# Substitutions in an antibody Fv against a phage gp6-like head-tail connector protein

The target, a phage gp6-like head-tail connector protein, has the sequence: MLELEVVKKHCRIEPDFTDDDSLLTLYIGAASRYVETWTRRKMYESETSEGYADDPDSILPGDDVKAAMLLLIGHWYENRETVSVGQAATDIPFTVESLLQPYKIYGI

The starting antibody Fv is: VH: QITLKESGPTLVKPTQTLTLTCSFSGFSLSTSEINFGWIRQPPGKALEWLALINSNDGERHTTSLKTRLTISKDTSKNQVVLTMTNMDPVDTATYYCARSASDTEVPDEDDFIWGQGTTVTVSS VL: ELVLTQPPSVSAAPGQKVTISCSGSSSDFVLLQISWYQQLPGTAPKLLIYDNNKRLSGIPDRFSGSKSGTSATLGITGLQTGDEADYYCGTEDFSLNEHVFGGGTELTVL

The two are predicted to dock like this:
Amino acid sequence: MLELEVVKKHCRIEPDFTDDDSLLTLYIGAASRYVETWTRRKMYESETSEGYADDPDSILPGDDVKAAMLLLIGHWYENRETVSVGQAATDIPFTVESLLQPYKIYGI
Amino acid sequence: QITLKESGPTLVKPTQTLTLTCSFSGFSLSTSEINFGWIRQPPGKALEWLALINSNDGERHTTSLKTRLTISKDTSKNQVVLTMTNMDPVDTATYYCARSASDTEVPDEDDFIWGQGTTVTVSS
Amino acid sequence: ELVLTQPPSVSAAPGQKVTISCSGSSSDFVLLQISWYQQLPGTAPKLLIYDNNKRLSGIPDRFSGSKSGTSATLGITGLQTGDEADYYCGTEDFSLNEHVFGGGTELTVL
Repeated sequence: MLELEVVKKHCRIEPDFTDDDSLLTLYIGAASRYVETWTRRKMYESETSEGYADDPDSILPGDDVKAAMLLLIGHWYENRETVSVGQAATDIPFTVESLLQPYKIYGI
Repeated sequence: QITLKESGPTLVKPTQTLTLTCSFSGFSLSTSEINFGWIRQPPGKALEWLALINSNDGERHTTSLKTRLTISKDTSKNQVVLTMTNMDPVDTATYYCARSASDTEVPDEDDFIWGQGTTVTVSS
Repeated sequence: ELVLTQPPSVSAAPGQKVTISCSGSSSDFVLLQISWYQQLPGTAPKLLIYDNNKRLSGIPDRFSGSKSGTSATLGITGLQTGDEADYYCGTEDFSLNEHVFGGGTELTVL
């Protein structure tokens, strides 16, 4: 799963500056949720996670998924004073969609 | 040309098992990431999603009917089959199969196709 | 459980614009991808809009989709008598792992 310290580095936040840690933790959860709703897959931490072996519609947080999540979080963090989390979720960079497209299941 | 056609009985008695088949042409189950859904519509009422089977054989079912529904694919016949047990008059509806393709291309109308539907009446 | 609420009916004259709303009962709605379907009288539904605002290739550009907060909107401009149909929104309920349709909106072109 995506680590808070990696997120802080991406957002150019010093490791010892902790004022936004709870916000960034919320964003990690929201980014993980967005990946799941976009792709229509359940995210597991690893191949050994409970339920992974029996889920044909799984997704793992590989480097491409993590990159998409970092772009989402960076976008939300940059706009945190001007856009609510709900509205930020609808204004997504094209690069995020390109990274997630290989995993997308179009539902009905 | 991609087409889907639902087939099965038009009249079923209460408690019987309904089996519906979705036959398709213009593509193959073995060559694409293709998902199939079943949707029903009671007369004059809204659409109700029932079940989905994807290219990886992942299945999803509406929670209220989960114990009554089975969905499967027959790759050799280009068919998807829905089975619904213990039919009741409230299950009277038009039943649709629908297809969605999942790939790297921008989707178009051919990637999201519904069959024309089959009407099933449940009556003694 | 996610419930999608649509107005039962809307109407407008030929050439005008109409909007059809779809509101979600859950805060998860803000993260969901909304689809819009058209069902012409006596026919099967067809997909118009996917991923909130993306029009399928081949669908006229007078159909558009948008989403803000817990509400999504289908817009139809330049109304034609052939647009008279039932319109449904749809999305995923990820807590139940199933698809959900709205109750549908009957569009009358007068």

Binder residues are marked heavy or light and numbered sequentially along each chain, not by an antibody scheme. All structures and effects on binding described here are computed predictions, not laboratory measurements.

The site combines the target's helical residues Arg33, Thr37, Trp38 and Glu97 with loops bearing Arg40 and Asp57 and a tail running from Lys104 to Ile108. In the starting complex, target Tyr106 lies against the third heavy-chain binding loop, and Ile108 reaches framework residues of both chains.

(1) The first mutant has tyrosine in place of light Glu92, a CDR-L3 residue that forms a salt bridge with target Arg40. According to the structural model, the substitution increases binding. Tyrosine gives up the bridge but still lies against Arg40, plausibly because an aromatic ring suits the flat, charged end of arginine. Contacts also shift elsewhere, so the cause is uncertain. This mutant becomes the incumbent, the design on which further substitutions are made and judged.

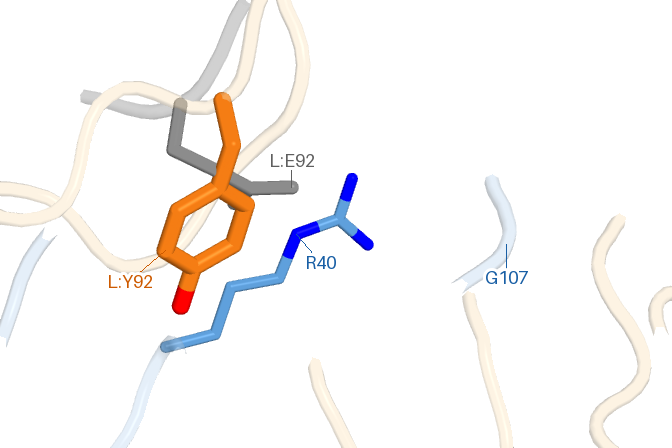
Tyrosine in place of light Glu92 near target Arg40 and Gly107, with the old side chain gray, the new one orange and target residues blue. Throughout, dashed lines are the polar contacts of just the one model drawn; the description keeps to bonds found in a majority of the models.

(2) Lysine replaces light Asp28, which pairs with target Arg33 from CDR-L1. Once it is introduced, the predicted interaction persists essentially unaltered. The lysine finds no steady partner, suggesting that the lost salt bridge contributes little. The incumbent stays.

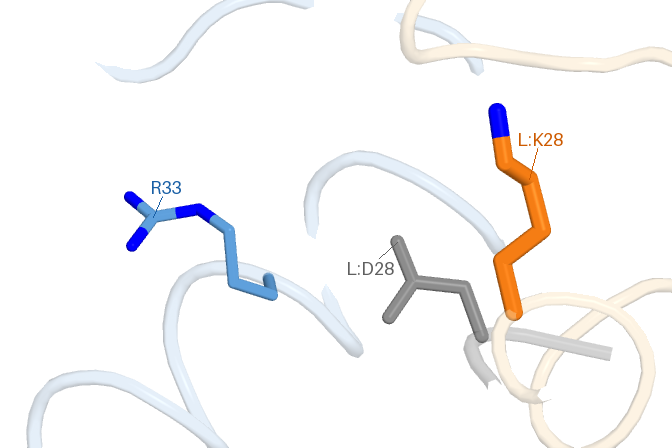
Lysine in place of light Asp28, with target Arg33.

(3) Threonine replaces light Phe94, whose ring in CDR-L3 rests on target Glu36, Arg41 and Lys42. The mutant probably binds about as well as the incumbent and is not kept. Threonine touches target Thr37 instead, so the large ring appears dispensable.

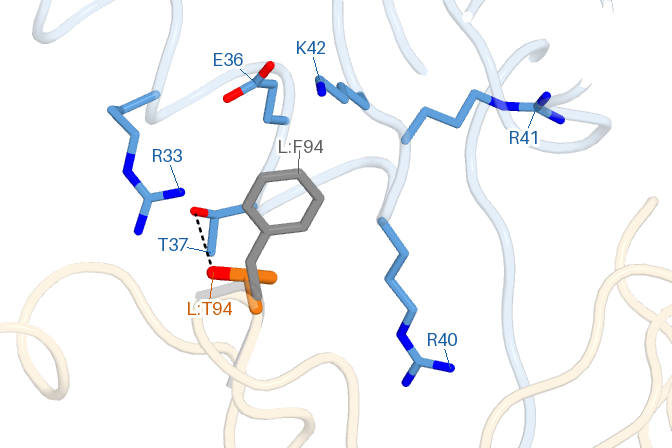
Threonine in place of light Phe94, with target Glu36, Thr37, Arg40, Arg41 and Lys42.

(4) This mutant has isoleucine in place of light Val30 (CDR-L1), which touches target Gly86, and arginine in place of light Lys54 (CDR-L2), which pairs with target Glu97. Put simply, it is predicted to stick much as before. Both contacts survive, as might be expected of substitutions that conserve side-chain chemistry. Neither is carried forward.

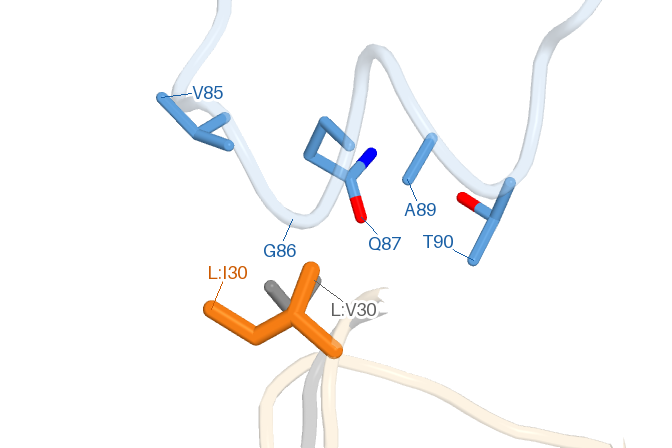
Isoleucine in place of light Val30, with target Val85, Gly86 and Gln87.

(5) Valine replaces heavy Asp103, a CDR-H3 residue with no lasting target contact. Interaction with the target is expected to be unaffected, and the incumbent stands. The valine hydrogen-bonds to target Gln101 through its backbone, so its hydrophobic side chain seems to add little.

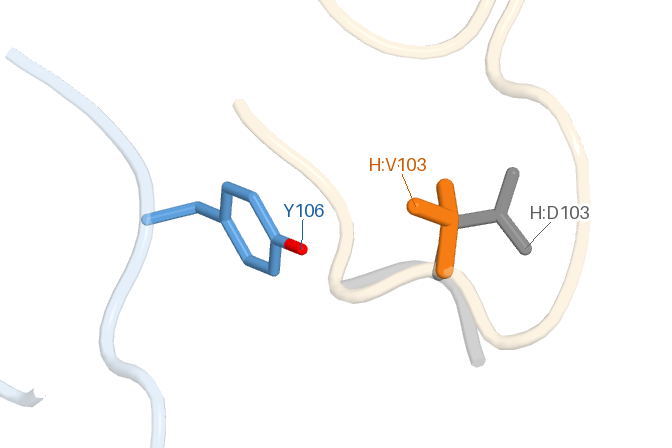
Valine in place of heavy Asp103, with target Tyr106.

(6) Methionine replaces heavy Asn56 (CDR-H2), which hydrogen-bonds to target Asp57 and the Pro56 backbone, while arginine replaces light Phe94 against target Glu36, Arg41 and Lys42. Predicted affinity is compromised, and the pair is dropped. Methionine still touches Pro56 but makes neither hydrogen bond. The arginine bonds to the Arg41 backbone and lies against target Arg40 and Lys42. Either the lost polar bonds or the crowding of positive charges could be responsible.

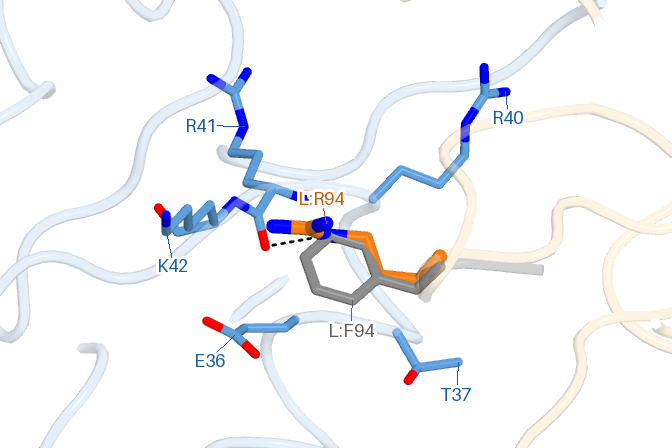
Arginine in place of light Phe94, with target Glu36, Thr37, Arg40, Arg41 and Lys42.

(7) Histidine replaces heavy Asn54 (CDR-H2), a hydrogen-bond partner of target Asp57, and threonine replaces light Asp51 (CDR-L2), a salt-bridge partner of target Lys104. In the model, the pair decreases binding, so the incumbent remains. Histidine holds no steady contact and threonine only grazes Lys104, which gains a hydrogen bond from light Gln33. At least one of the original polar contacts probably matters, but their effects cannot be separated.

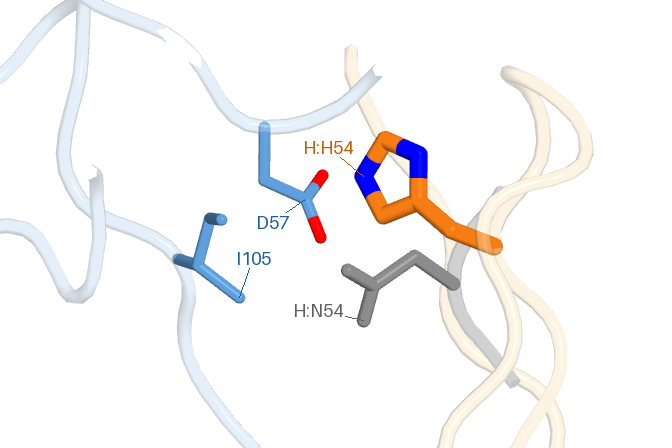
Histidine in place of heavy Asn54, with target Asp57 and Ile105.

(8) Lysine replaces heavy Asn56 and arginine replaces heavy Gly58, both in CDR-H2. The asparagine bonds to target Pro56 and Asp57, which the glycine only brushes. With both introduced, the computed interaction is about the same, and neither is kept. Arginine forms a salt bridge with target Asp55, while lysine keeps the Pro56 bond, loses the Asp57 bond and approaches the like charge of target Arg41. Gains and costs may cancel.

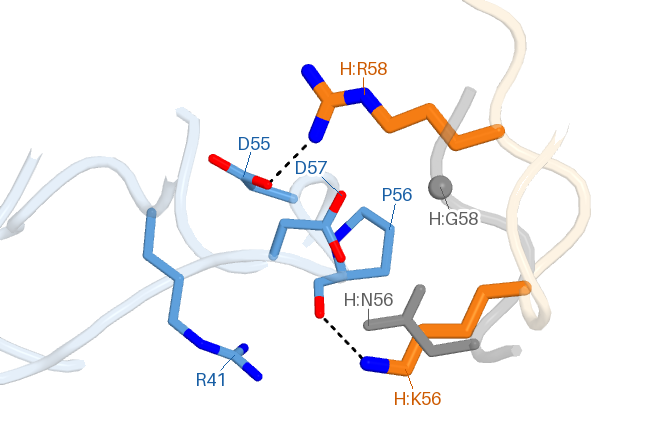
Lysine and arginine in place of heavy Asn56 and Gly58, with target Arg41, Asp55, Pro56 and Asp57.

(9) Lysine replaces heavy Gly58, at the edge of target Pro56 and Asp57, and glycine replaces light Val30, against target Gly86. The mutant probably binds about equally well, leaving the incumbent in place. Lysine pairs with target Asp55, and the Gly86 contact fades. As in mutant 8, heavy Arg60 loses its hydrogen bond to the backbone of target Arg40, which may offset the new bridge.

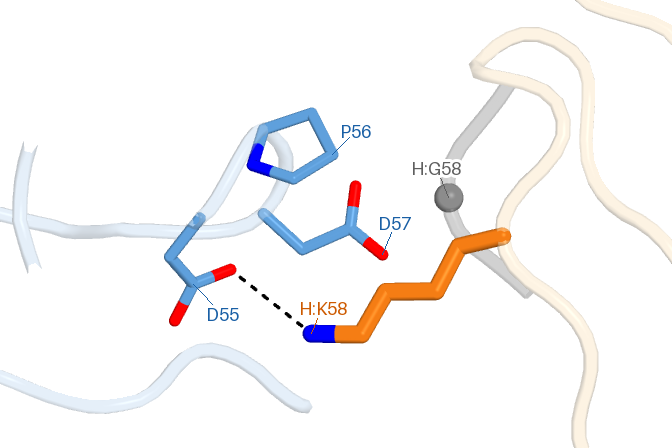
Lysine in place of heavy Gly58, with target Asp55, Pro56 and Asp57.

(10) Serine replaces light Phe94, removing the ring from target Glu36, Arg41 and Lys42. The binder is predicted to stick more tightly, and this mutant becomes the incumbent. Serine itself only skims target Glu36 and Thr37. However, light Leu31 now meets target Tyr34 and its backbone bonds to Thr37, while heavy Pro107 settles against target Tyr106. A very small residue may let neighbouring loops seat better, an adjustment not seen with the branched threonine or the long arginine.

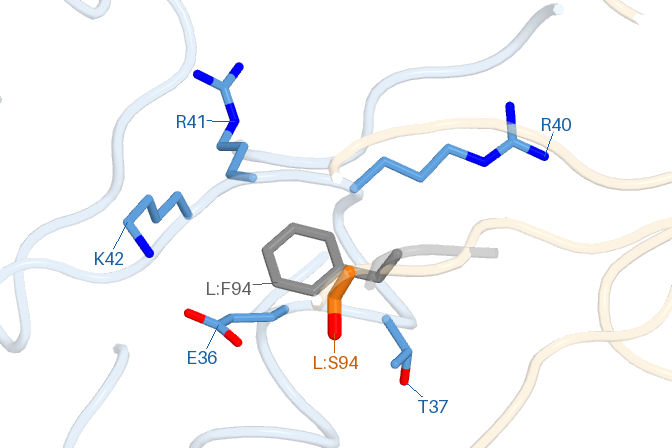
Serine in place of light Phe94, with target Glu36, Thr37, Arg40, Arg41 and Lys42.

(11) Tryptophan replaces light Phe29, a CDR-L1 residue without a steady target contact. Interaction is expected to be disfavoured, and the mutant is set aside. Tryptophan does not engage the target either, so direct contacts offer no explanation. Its bulk may disturb the loop, as light Leu31 loses its backbone bond to target Thr37.

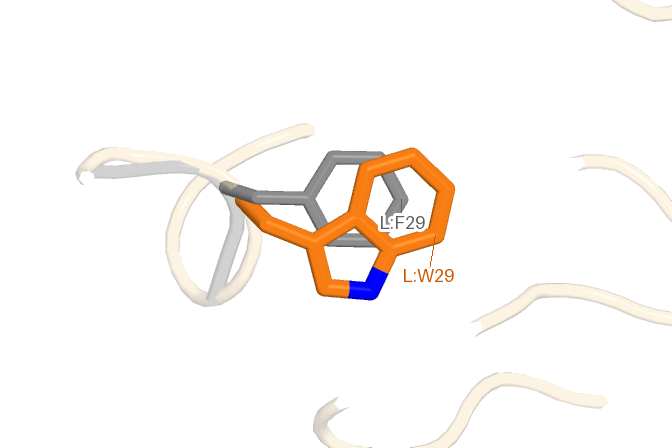
Tryptophan in place of light Phe29, with no target residue near enough to draw.

(12) Aspartate replaces light Gln33, which rests on target Trp38 from CDR-L1. Predicted affinity is severely compromised, and the incumbent stays. Aspartate gains a salt bridge with target Lys104 but leaves Trp38. Heavy Pro107 and Phe112 both lose contact with target Tyr106, and light Asp28 parts from target Arg33. The new charge pair apparently cannot repay the lost packing around two aromatic residues.

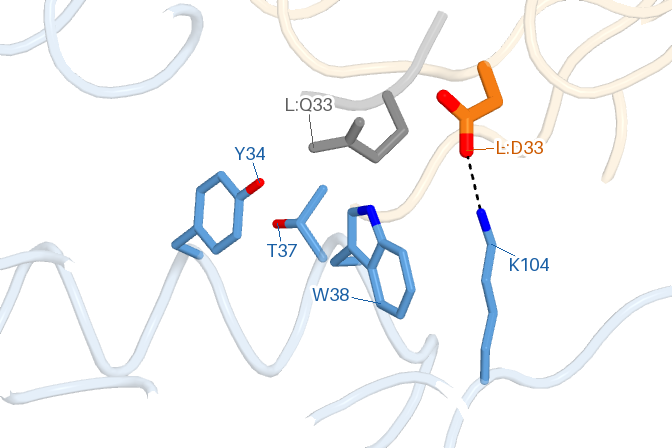
Aspartate in place of light Gln33, with target Tyr34, Thr37, Trp38 and Lys104.

(13) Aspartate replaces light Val30, which contacts target Gly86. According to the model, binding is unaffected, and the substitution is not retained. The Gly86 contact remains. Together with mutants 4 and 9, this suggests a position tolerant of changes in size and charge.

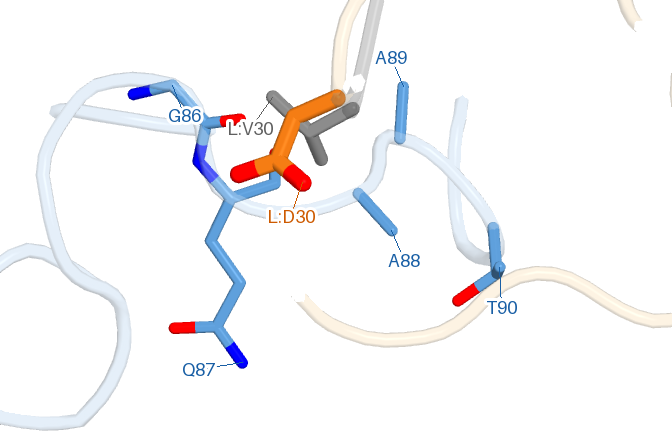
Aspartate in place of light Val30, with target Gly86 through Thr90.

(14) Glycine replaces heavy Asp103, which has no steady target partner, and glutamate replaces light His99 (CDR-L3), which touches target Arg40 and Ile108. Once both are introduced, the modelled interaction strengthens, and both pass into the incumbent. Glutamate forms a salt bridge with Arg40, while Ile108 gains heavy Ala98 as a contact and loses light Phe101. The bridge is a plausible cause, but the glycine, though still out of contact, could help by freeing CDR-H3. Neither substitution is tested alone.

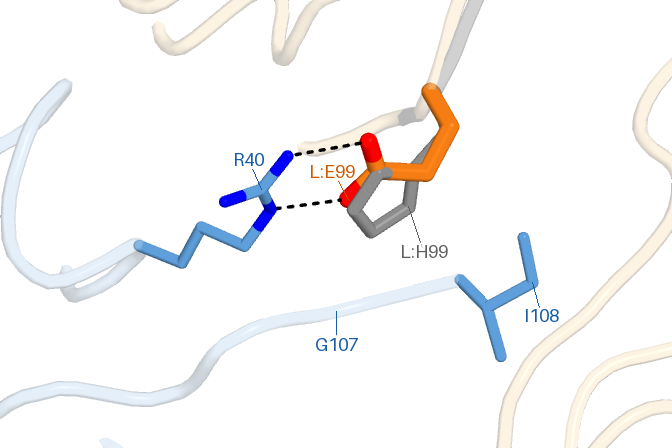
Glutamate in place of light His99, with target Arg40, Gly107 and Ile108.

(15) Arginine replaces light Asn97, a CDR-L3 residue with no persistent target contact. The mutant probably binds about as well as the incumbent and is not adopted. Arginine forms a salt bridge with target Asp55 and a hydrogen bond to the Asp57 backbone. The cost of ordering and desolvating a long charged side chain may absorb the gain.

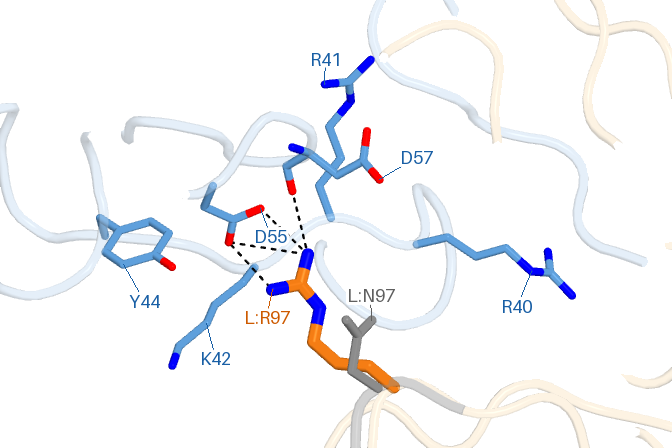
Arginine in place of light Asn97, with target Arg40, Lys42, Asp55 and Asp57.

(16) Arginine replaces both the unengaged light Asn97 and heavy Asn35 (CDR-H1), which lightly touches target Ile105. In short, the binder is predicted to stick as before, and the incumbent stands. Light Arg97 again reaches target Asp55, and heavy Arg35 pairs with target Asp57 while lying against Ile105. Heavy Arg60, however, loses its bonds to Asp57 and the target Arg40 backbone, so the mutant seems merely to exchange contacts.

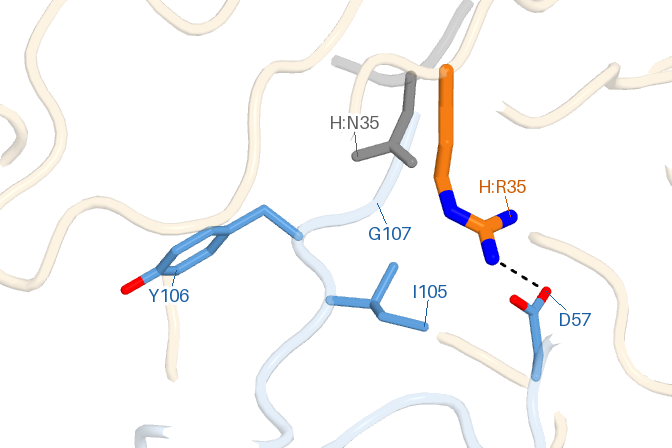
Arginine in place of heavy Asn35, with target Asp57, Ile105, Tyr106 and Gly107.

The best design is mutant 14, which carries light Tyr92, Ser94 and Glu99 together with heavy Gly103. It is predicted to bind far better than the starting Fv, and its interface is modelled with confidence. Its sequence is: VH: QITLKESGPTLVKPTQTLTLTCSFSGFSLSTSEINFGWIRQPPGKALEWLALINSNDGERHTTSLKTRLTISKDTSKNQVVLTMTNMDPVDTATYYCARSASGTEVPDEDDFIWGQGTTVTVSS VL: ELVLTQPPSVSAAPGQKVTISCSGSSSDFVLLQISWYQQLPGTAPKLLIYDNNKRLSGIPDRFSGSKSGTSATLGITGLQTGDEADYYCGTYDSSLNEEVFGGGTELTVL

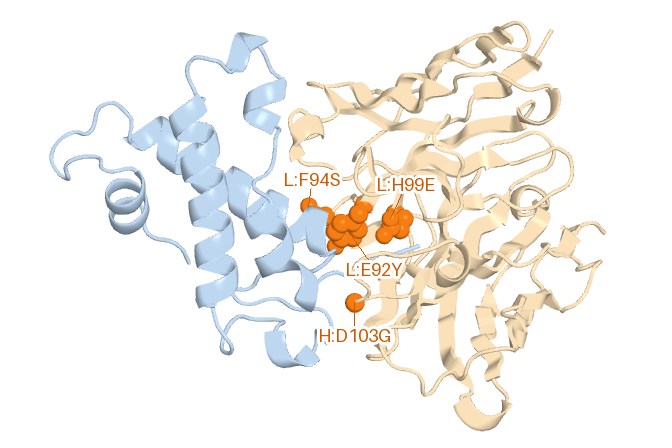
The final complex, with the target pale blue, the binder pale orange and side chains that differ from the start as orange spheres.

The predictions favour a binder that encloses the target's tail in nonpolar side chains. Heavy Ile39, Trp49, Leu52, Ala98 and Trp114 surround target Ile108, while heavy Pro107, heavy Phe112 and light Tyr50 hold target Tyr106. Nearby, neutral glutamine at light 33 suits target Trp38. Around target Arg40, the favoured combination is an aromatic ring at light 92, a small serine at light 94 and an acid at light 99, the last tested only alongside glycine at heavy 103.

The predictions also favour keeping heavy Asn54 and Asn56 near target Asp57, and light Asp51 opposite target Lys104, although this evidence comes from paired substitutions. Light 28 and 30 appear tolerant, and added positive charges that reach target Asp55 bring no net benefit. The changes to avoid are a bulkier ring at light 29, possibly a positive charge at light 94, and above all an aspartate at light 33, which gains a salt bridge at the expense of packing against target Trp38 and Tyr106.